Q: What is the target?

A: A histidine kinase from Paenimyroides, possibly just one domain of it.

Q: Here is the target sequence: MHLAHIAFPENHYKLNIQIDDYSLANTSIEFRSELIRVIQEAFTNIIKHAKASQVDLWIYREIGKLCVVIKDNGKGMASGSKQNTMGIGNMKARLKKFEADFVLNSDDTGVEITISIPENTIKRNHETADL

And the starting design, an 87-residue minibinder: MATLLDELEAALELNAQFMTGEPDDDDLDEIKEVFKEEARENGGDPDAVESAMDSAIRSYGEVDPDDIDELAEFAKDVINEILDLIQ

The two are predicted to dock like this:
């Protein structure tokens, strides 16, 4: 398990990254590129809107799937703005080809996005004949 | 293996550096070296990565540090370019 900690100087954010060993192993370059863009977009939206002081990112595997959890400790949500605040529609679109499933949980202690991606959609491809 | 983790961490750190409006030159140099090593290990072009990072650091001075939307777009554009070059 690798734990990384990044502190933001201006906004006093703590970014805690926890990526379980081998969780990203044998993943396609296309998937990794899209995943980084999704995480960056979530992170950008938290900085812009959430008034959080801490963001946690956890990446791990369960049987047959990769799980990505992005959680902030932000305060207050305007009614009806949850998806706009996090940019969920764009994130879903980026990961749709990998059959990702998104669960969004939100309350007055923060927002949590859980992304579940089937393992068979994200593996590095070997050459295959199209028939 | 540690290379893939380093790429993700470097990308998120770069995003944070640009989004705060007060990037640190020593931190940016460190991030640049991580991306160059990622390019070497993944068959990309480390010299192109260095050129792209150097250009981004120079261009950052033209971004309005009080405009969070402009900072976010700048960071996104730079990171997307770097990710394309690492392959």
């Amino acid at each position: 398990m690798h734990l990384a900690h990044i502190a933001f100087p201006e906004n006093h954010y703590k970014l805690n990254i926890q990526i379980d060993d081998y969780s990203l192993a044998n993943t396609s370059i296309e998937f990794r590129s899209e995943l980084i863009r999704v995480i960056q977009e979530a992170f950008t939206n938290i900085i812009k809107h959430a008034k959080a002081s801490q963001v946690d990112l956890w990446i791990y595997r369960e049987i047959g799937k990769l799980c990505v959890v992005i959680k902030d400790n932000g305060k207050g949500m305007a009614s009806g703005s949850k998806q706009n605040t996090m940019g969920i529609g764009n994130m879903k679109a980026r990961l749709k080809k990998f059959e990702a499933d998104f669960v969004l949980n939100s309350d007055d202690t923060g927002v949590e996005i859980t992304i579940s991606i089937p393992e068979n959609t994200i593996k590095r491809n070997h050459e295959t004949a199209d028939l | 293996m540690a290379t893939l983790l380093d790429e993700l961490e470097a990308a998120l750190e770069l995003n944070a550096q640009f989004m705060t409006g007060e990037p640190d030159d020593d931190d940016l140099d460190e991030i640049k070296e991580v991306f160059k090593e990622e390019a070497r290990e993944n068959g990309g072009d480390p010299d192109a990565v260095e050129s792209a990072m150097d250009s981004a650091i120079r261009s950052y001075g033209e971004v309005d540090p009080d405009d969070i939307d402009e900072l976010a777009e700048f960071a996104k554009d730079v990171i997307n370019e770097i990710l394309d070059l690492i392959q």

Where does it sit?

A: Binder helices 1 and 4 lie against a target helix running from Ile29 to Lys48, and helix 1 also reaches the neighbouring strands. All structures and binding effects here are inferred by computation, not observed.

Q: How does the binder mutant Glu9→Lys/Asn42→Thr fare against the start?

A: Far worse, in prediction. Glu9 in helix 1 touches target Ile17, while Asn42 in helix 2 has no steady partner. The mutant has no reliable pose, so the cause is unclear.

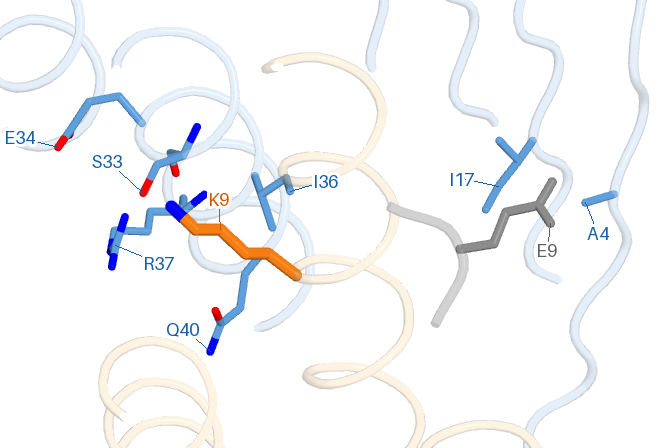
Glu9→Lys overlaid on the earlier pose near target Ala4 and Ile17, with the old side chain gray, the new one orange and target residues blue. In every panel, a dashed line is a polar contact in that particular model; the text goes by what most predictions agree on, which may be fewer bonds.

Q: Could Leu5→Phe/Glu9→Lys/Ala16→Met weaken the interaction?

A: Unlikely; it is predicted to be far stronger, and becomes the running best. Phe5 keeps target Ile19 and adds His2, Leu3, Ala4 and Ile17. Lys9 adds target Ala4 and Ile6, and Met16 extends from target Phe8 and Phe43 to Tyr13 and Ile47. Larger nonpolar side chains plausibly fill spare room, though no edit is isolated. Evidently Lys9 can be tolerated.

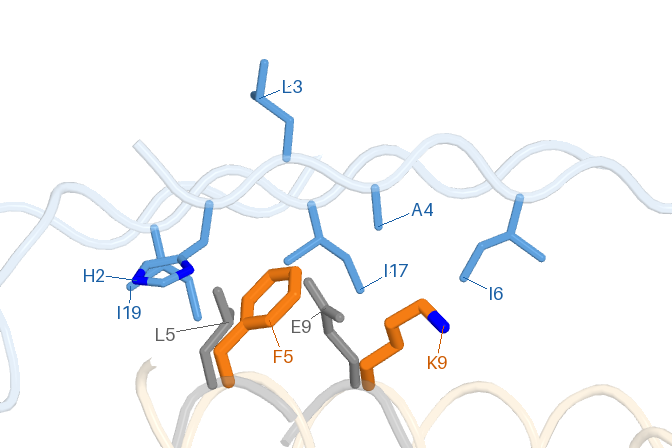
Leu5→Phe/Glu9→Lys with target His2, Leu3, Ala4, Ile6, Ile17 and Ile19.

Q: Is Leu83→Lys expected to increase affinity?

A: No; a large decrease is expected. Leu83 in helix 4 rests on target Ile36 and Arg37, and the mutant cannot be placed confidently. Lysine probably suits neither the greasy neighbour nor the positive one.

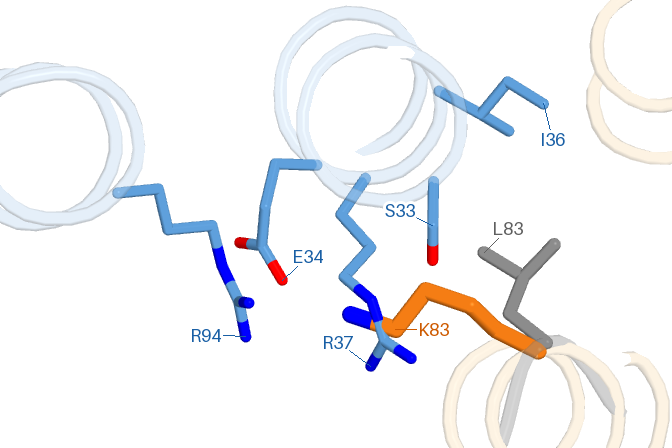
Leu83→Lys overlaid on the earlier pose near target Ile36 and Arg37.

Q: How does Glu13→Thr compare with the running best?

A: It is predicted to fare worse. Glu13 in helix 1 reaches target Ile6, whereas the shorter threonine finds no steady partner in this design. Binder Phe5 and Ala72 also lose target His2 and Lys48, respectively.

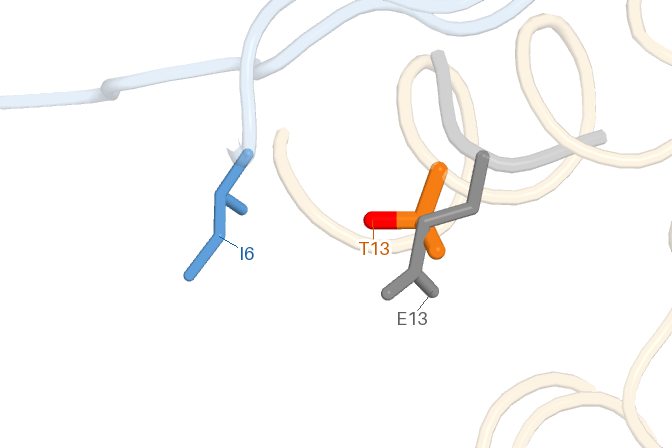
Glu13→Thr beside target Ile6.

Q: Could Glu7→Asp weaken binding?

A: Yes, the prediction is far weaker, with no dependable pose. Glu7 in helix 1 leans on target Ile36. Aspartate keeps the charge but is shorter and less favourable in helices, either of which may matter.

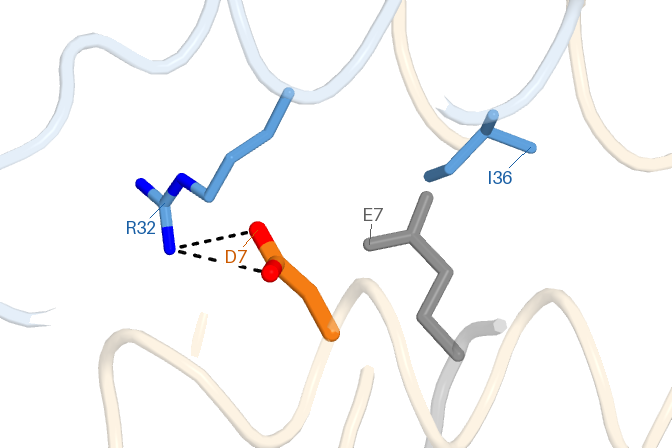
Glu7→Asp near target Arg32 and Ile36.

Q: Should Asp84→Glu raise affinity?

A: No; a large drop is predicted. Asp84 in helix 4 forms a salt bridge with target Arg37, but Glu84 holds no steady contact, and several helix 1 contacts slip. The pairing seems to depend on length as well as charge.

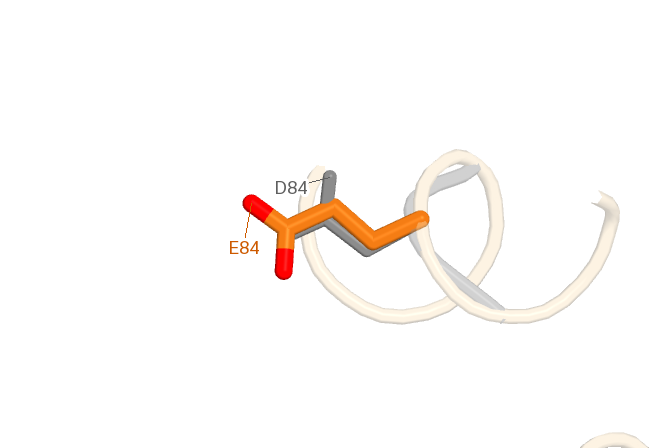
Asp84→Glu, with the old binder overlaid on the new pose and no target residue close enough to draw.

Q: How does Met1→Pro/Leu4→Lys/Gln87→Tyr fare?

A: Far worse in the model, which finds no convincing pose. Met1 has no steady partner, Leu4 nestles against target Leu24, Arg32 and Ile36, and Gln87 hydrogen-bonds to target Ser33. Putting a charge in Leu4's largely nonpolar pocket is one possible cause.

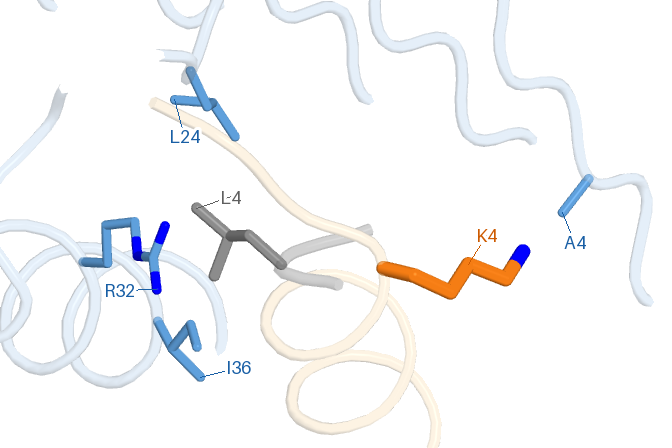
Leu4→Lys overlaid on the earlier pose near target Leu24, Arg32 and Ile36.

Q: Could Glu13→Asp/Glu22→Asp/Asn80→Thr weaken the interaction?

A: Yes, greatly, by prediction. Asp13 still touches target Ile6, and Asp22, in a loop, no longer meets the like-charged target Glu10. Thr80 only grazes target Arg37, to which Asn80 hydrogen-bonds. That loss, along with looser helix 1 packing, may outweigh any relief of repulsion.

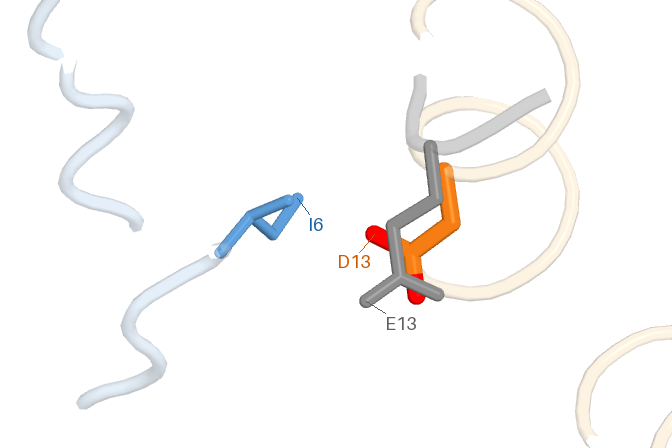
Glu13→Asp beside target Ile6.

Q: Is Leu4→Phe/Asp66→Asn/Lys76→Leu expected to increase affinity?

A: Yes, an increase is expected, making this the running best. Phe4 keeps the leucine's partners and adds target Ile19. Lys76 only brushes target Gln40 and Glu41, while Leu76 settles against both and Thr44. Position 66 has no steady contact either way. Fuller packing probably helps, although binder Met16 loses target Phe43.

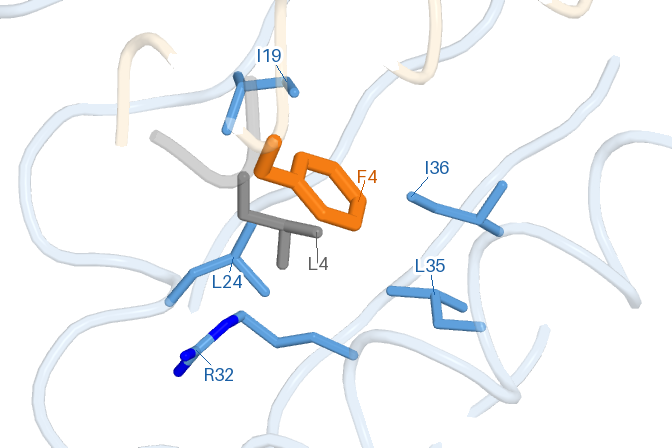
Leu4→Phe among target Ile19, Leu24, Arg32, Leu35 and Ile36.

Q: How does Phe4→Arg/Phe5→Ile/Asn80→Val compare?

A: It is predicted to fare far worse, with no trustworthy pose. It removes both rings lying against target Ile19 and the side chain that hydrogen-bonds to target Arg37, so the blame cannot be divided.

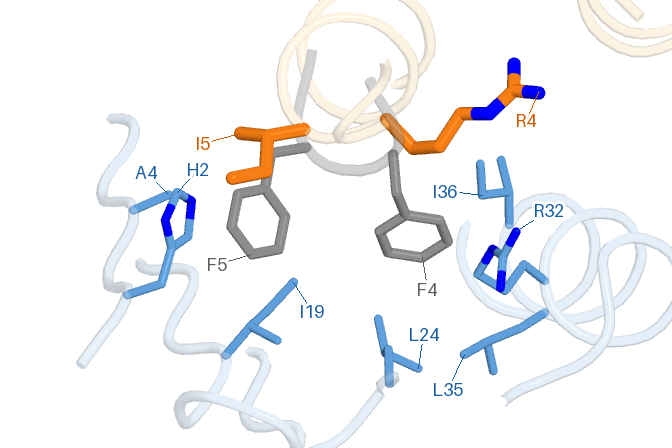
Phe4→Arg/Phe5→Ile overlaid on the earlier pose near target His2, Ile19, Leu24 and Ile36.

Q: Could Phe4→Asn/Gln87→Thr weaken binding?

A: Yes, far weaker binding is predicted, and the pose is uncertain. Small, polar asparagine probably cannot fill Phe4's pocket, and threonine may fall short of target Ser33, the partner of Gln87.

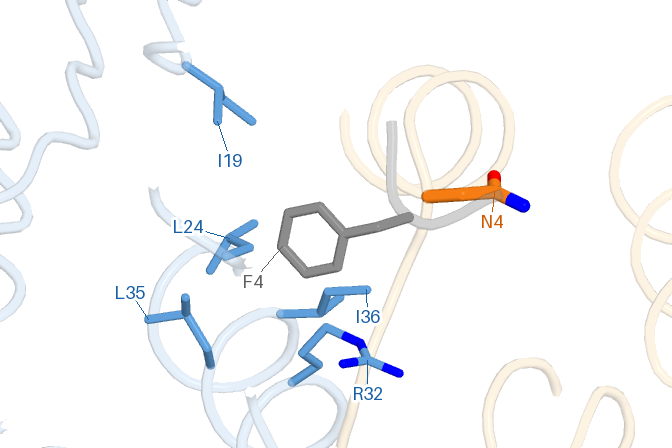
Phe4→Asn overlaid on the earlier pose near target Ile19, Leu24 and Ile36.

Q: Should Lys9→Asp/Asn15→Gln/Gln87→Trp raise affinity?

A: No; a large decrease is expected. Asp9 still touches target Ile6. Gln15 keeps a hydrogen bond to target Thr44, bonds to the backbone of Gln40 and adds Phe43. Trp87 trades the bond to target Ser33 for contact with Ile29. These modest shifts do not explain so large a drop.

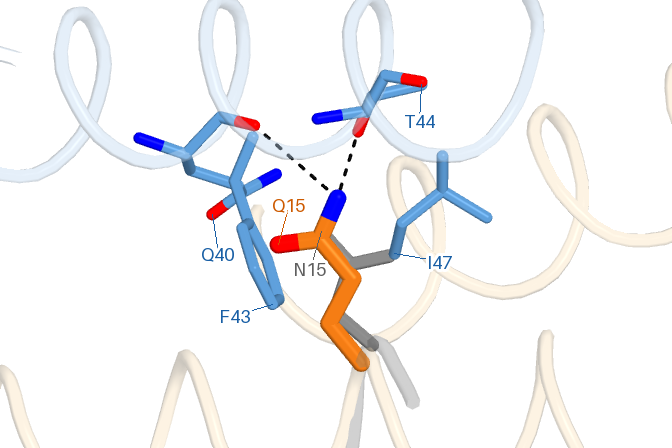
Asn15→Gln with target Gln40, Phe43, Thr44 and Ile47.

Q: How does Met16→Arg/Ala72→Pro/Asn80→Met fare?

A: Worse, in prediction. Arg16 keeps target Tyr13 but exchanges Phe8 for Leu15. Pro72 touches target Lys48, though proline may strain helix 4. Met80 lies against target Arg37 and Glu41 without the asparagine's hydrogen bond. Any of the three could contribute.

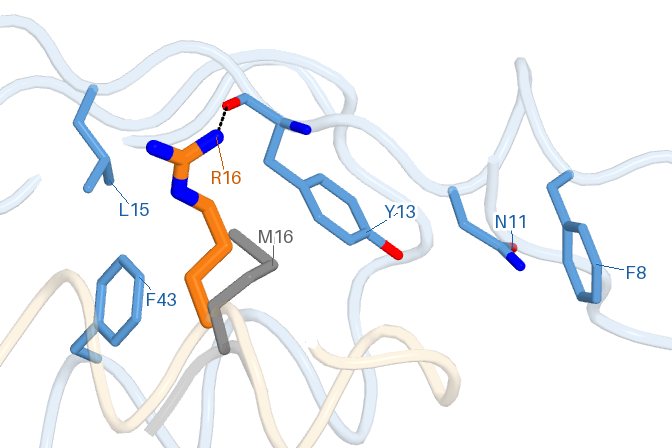
Met16→Arg near target Phe8, Tyr13 and Leu15.

Q: Could Phe4→Leu/Leu8→Val/Met16→Ile weaken the interaction?

A: Yes, severely in the model, leaving no reliable pose. Leu8 touches target Ile39, and Met16 touches target Phe8 and Tyr13. Leucine serves at position 4 in earlier designs, so shortening three helix 1 side chains together may be the problem.

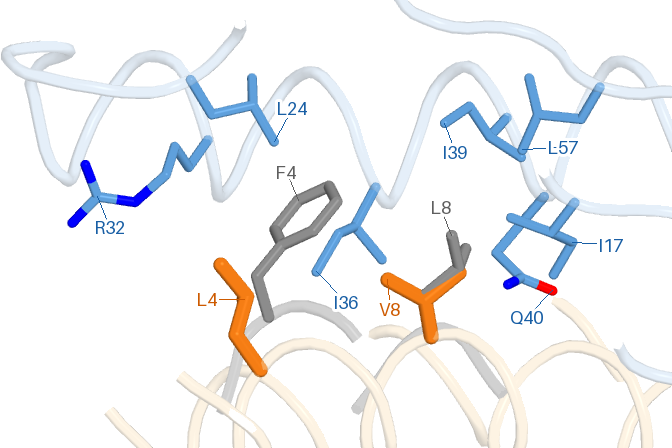
Phe4→Leu/Leu8→Val overlaid on the earlier pose near target Leu24, Ile36, Ile39 and Leu57.

Q: Is Asn15→Thr/Glu22→Lys expected to increase affinity?

A: Yes, an increase is expected, and it becomes the running best. Thr15 keeps the hydrogen bond to target Gln40, gives up the one to Thr44 and gains contact with Phe43, which suits its methyl group. Neither residue at 22 has a steady contact here, though lysine might suit nearby target Glu10.

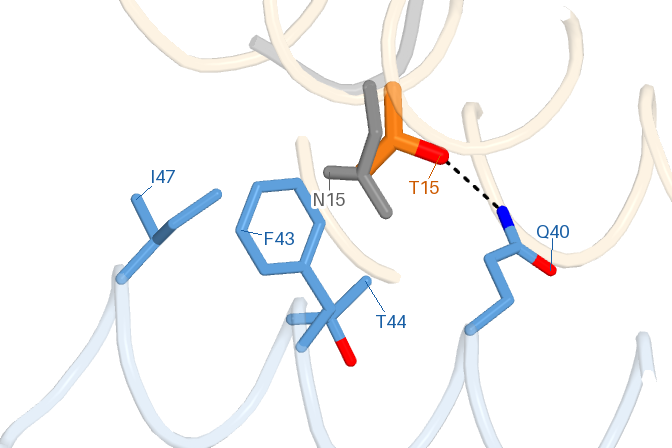
Asn15→Thr with target Gln40, Phe43, Thr44 and Ile47.

Q: How does Glu13→Thr fare on this background?

A: Better, in prediction, so it is carried forward. Glu13 now only skims target Ile6 and Phe8, whereas Thr13 sits against Phe8, and binder Thr15 gains packing with target Gln40. The edit that hurt earlier helps here, perhaps because intervening changes alter how helix 1 sits.

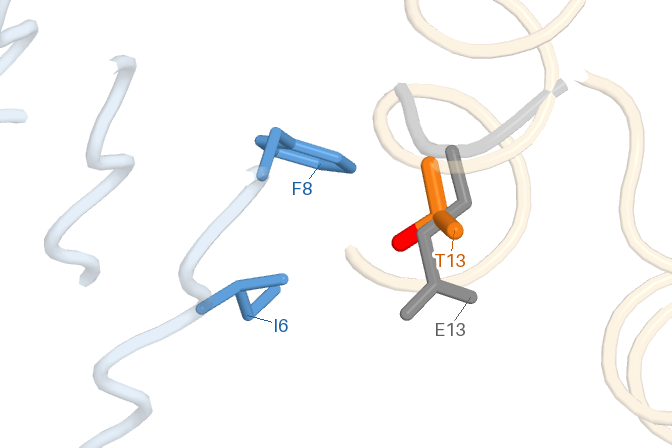
Glu13→Thr beside target Ile6 and Phe8.

Q: Could Thr20→Tyr/Lys22→Trp/Asn80→Trp weaken binding?

A: Yes, it is predicted to be far weaker. Tyr20 reaches target Tyr13 and Ile47 but loses the hydrogen bond to Asn11. Trp22 loses the contact Lys22 now makes with target Glu10. Trp80 bonds to target Gln40 instead of Arg37. Bulk seems a poor substitute for these polar pairings.

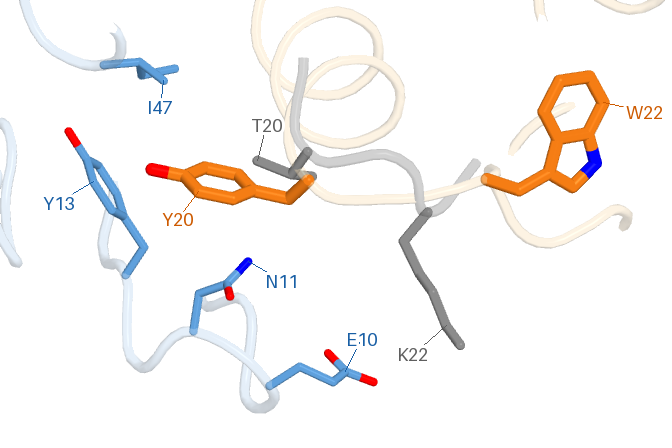
Thr20→Tyr/Lys22→Trp near target Glu10, Asn11, Tyr13 and Ile47.

Q: Should Val34→Ile raise affinity?

A: No; little change is expected, and the running best stays. Neither side chain at this helix 2 position steadily touches the target. Binder Gln87 loses its bond to target Ser33 at no evident cost.

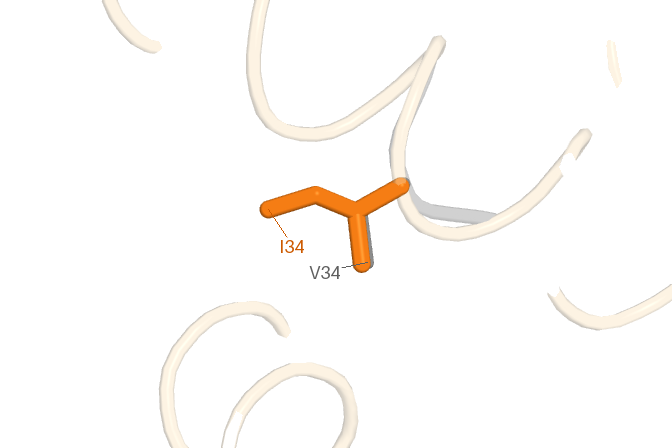
Val34→Ile, with no target residue close enough to draw.

Q: How does Met19→Leu/Ala75→Leu/Leu76→His compare?

A: It is predicted to fare worse. Leu19 keeps target Thr44 and Ile47 but misses Lys48. Leu75 lacks the backbone hydrogen bond Ala75 makes with target Gln40, and His76 retains only a glancing contact with Gln40. The fit along the target helix appears looser.

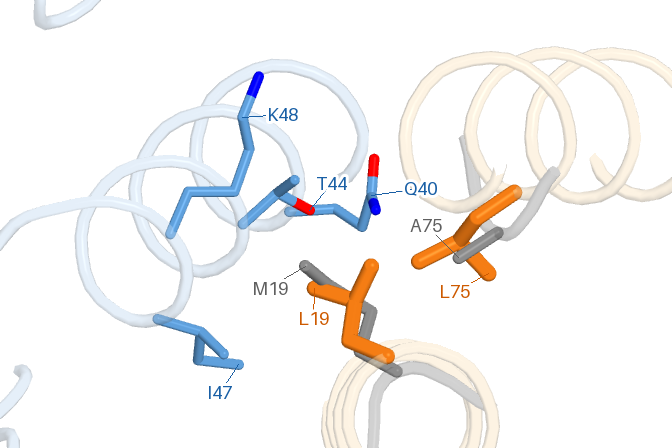
Met19→Leu/Ala75→Leu near target Gln40, Thr44, Ile47 and Lys48.

Q: Which design is best overall?

A: The one carrying Leu4→Phe/Leu5→Phe/Glu9→Lys/Glu13→Thr/Asn15→Thr/Ala16→Met/Glu22→Lys/Asp66→Asn/Lys76→Leu. It is predicted to bind far better than the start, with a confidently modelled interface.

Its sequence is: MATFFDELKAALTLTMQFMTGKPDDDDLDEIKEVFKEEARENGGDPDAVESAMDSAIRSYGEVDPNDIDELAEFALDVINEILDLIQ

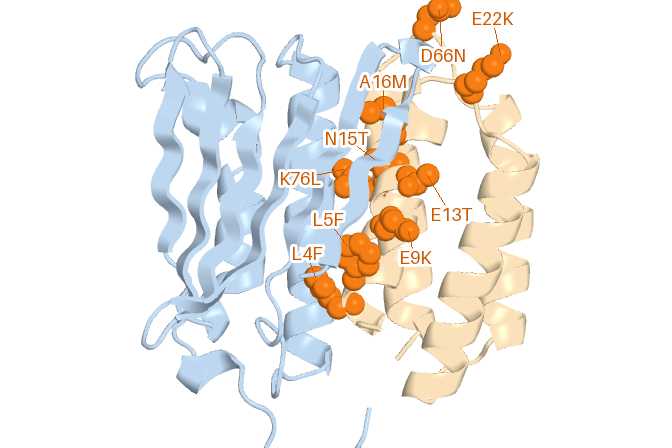
The final complex, with the target pale blue, the binder pale orange and side chains that differ from the start as orange spheres.

Q: What does this target want from a binder?

A: The predictions favor large nonpolar side chains along binder helix 1: phenylalanine at 4 and 5 around target Ile19, leucine at 8 and 12 against target Ile39, and methionine at 16 and 19 near target Ile47. On helix 4, they favor leucine at 76 and 83. Many of these preferences rest on combined edits.

Around that core, they favor polar residues of fitting length: binder Glu7 against target Ile36, Thr15 with Gln40, Thr20 with Asn11, Asp69 with Lys48, and Asn80 and Asp84 with Arg37. Binder Thr13 helps only in the later design, where it meets target Phe8.

They argue against charges at binder positions 4 and 83, shrinking several core side chains together, and replacing hydrogen-bonding residues with bulky rings. Even swaps between aspartate and glutamate, at 7 and 84, are predicted to cost heavily.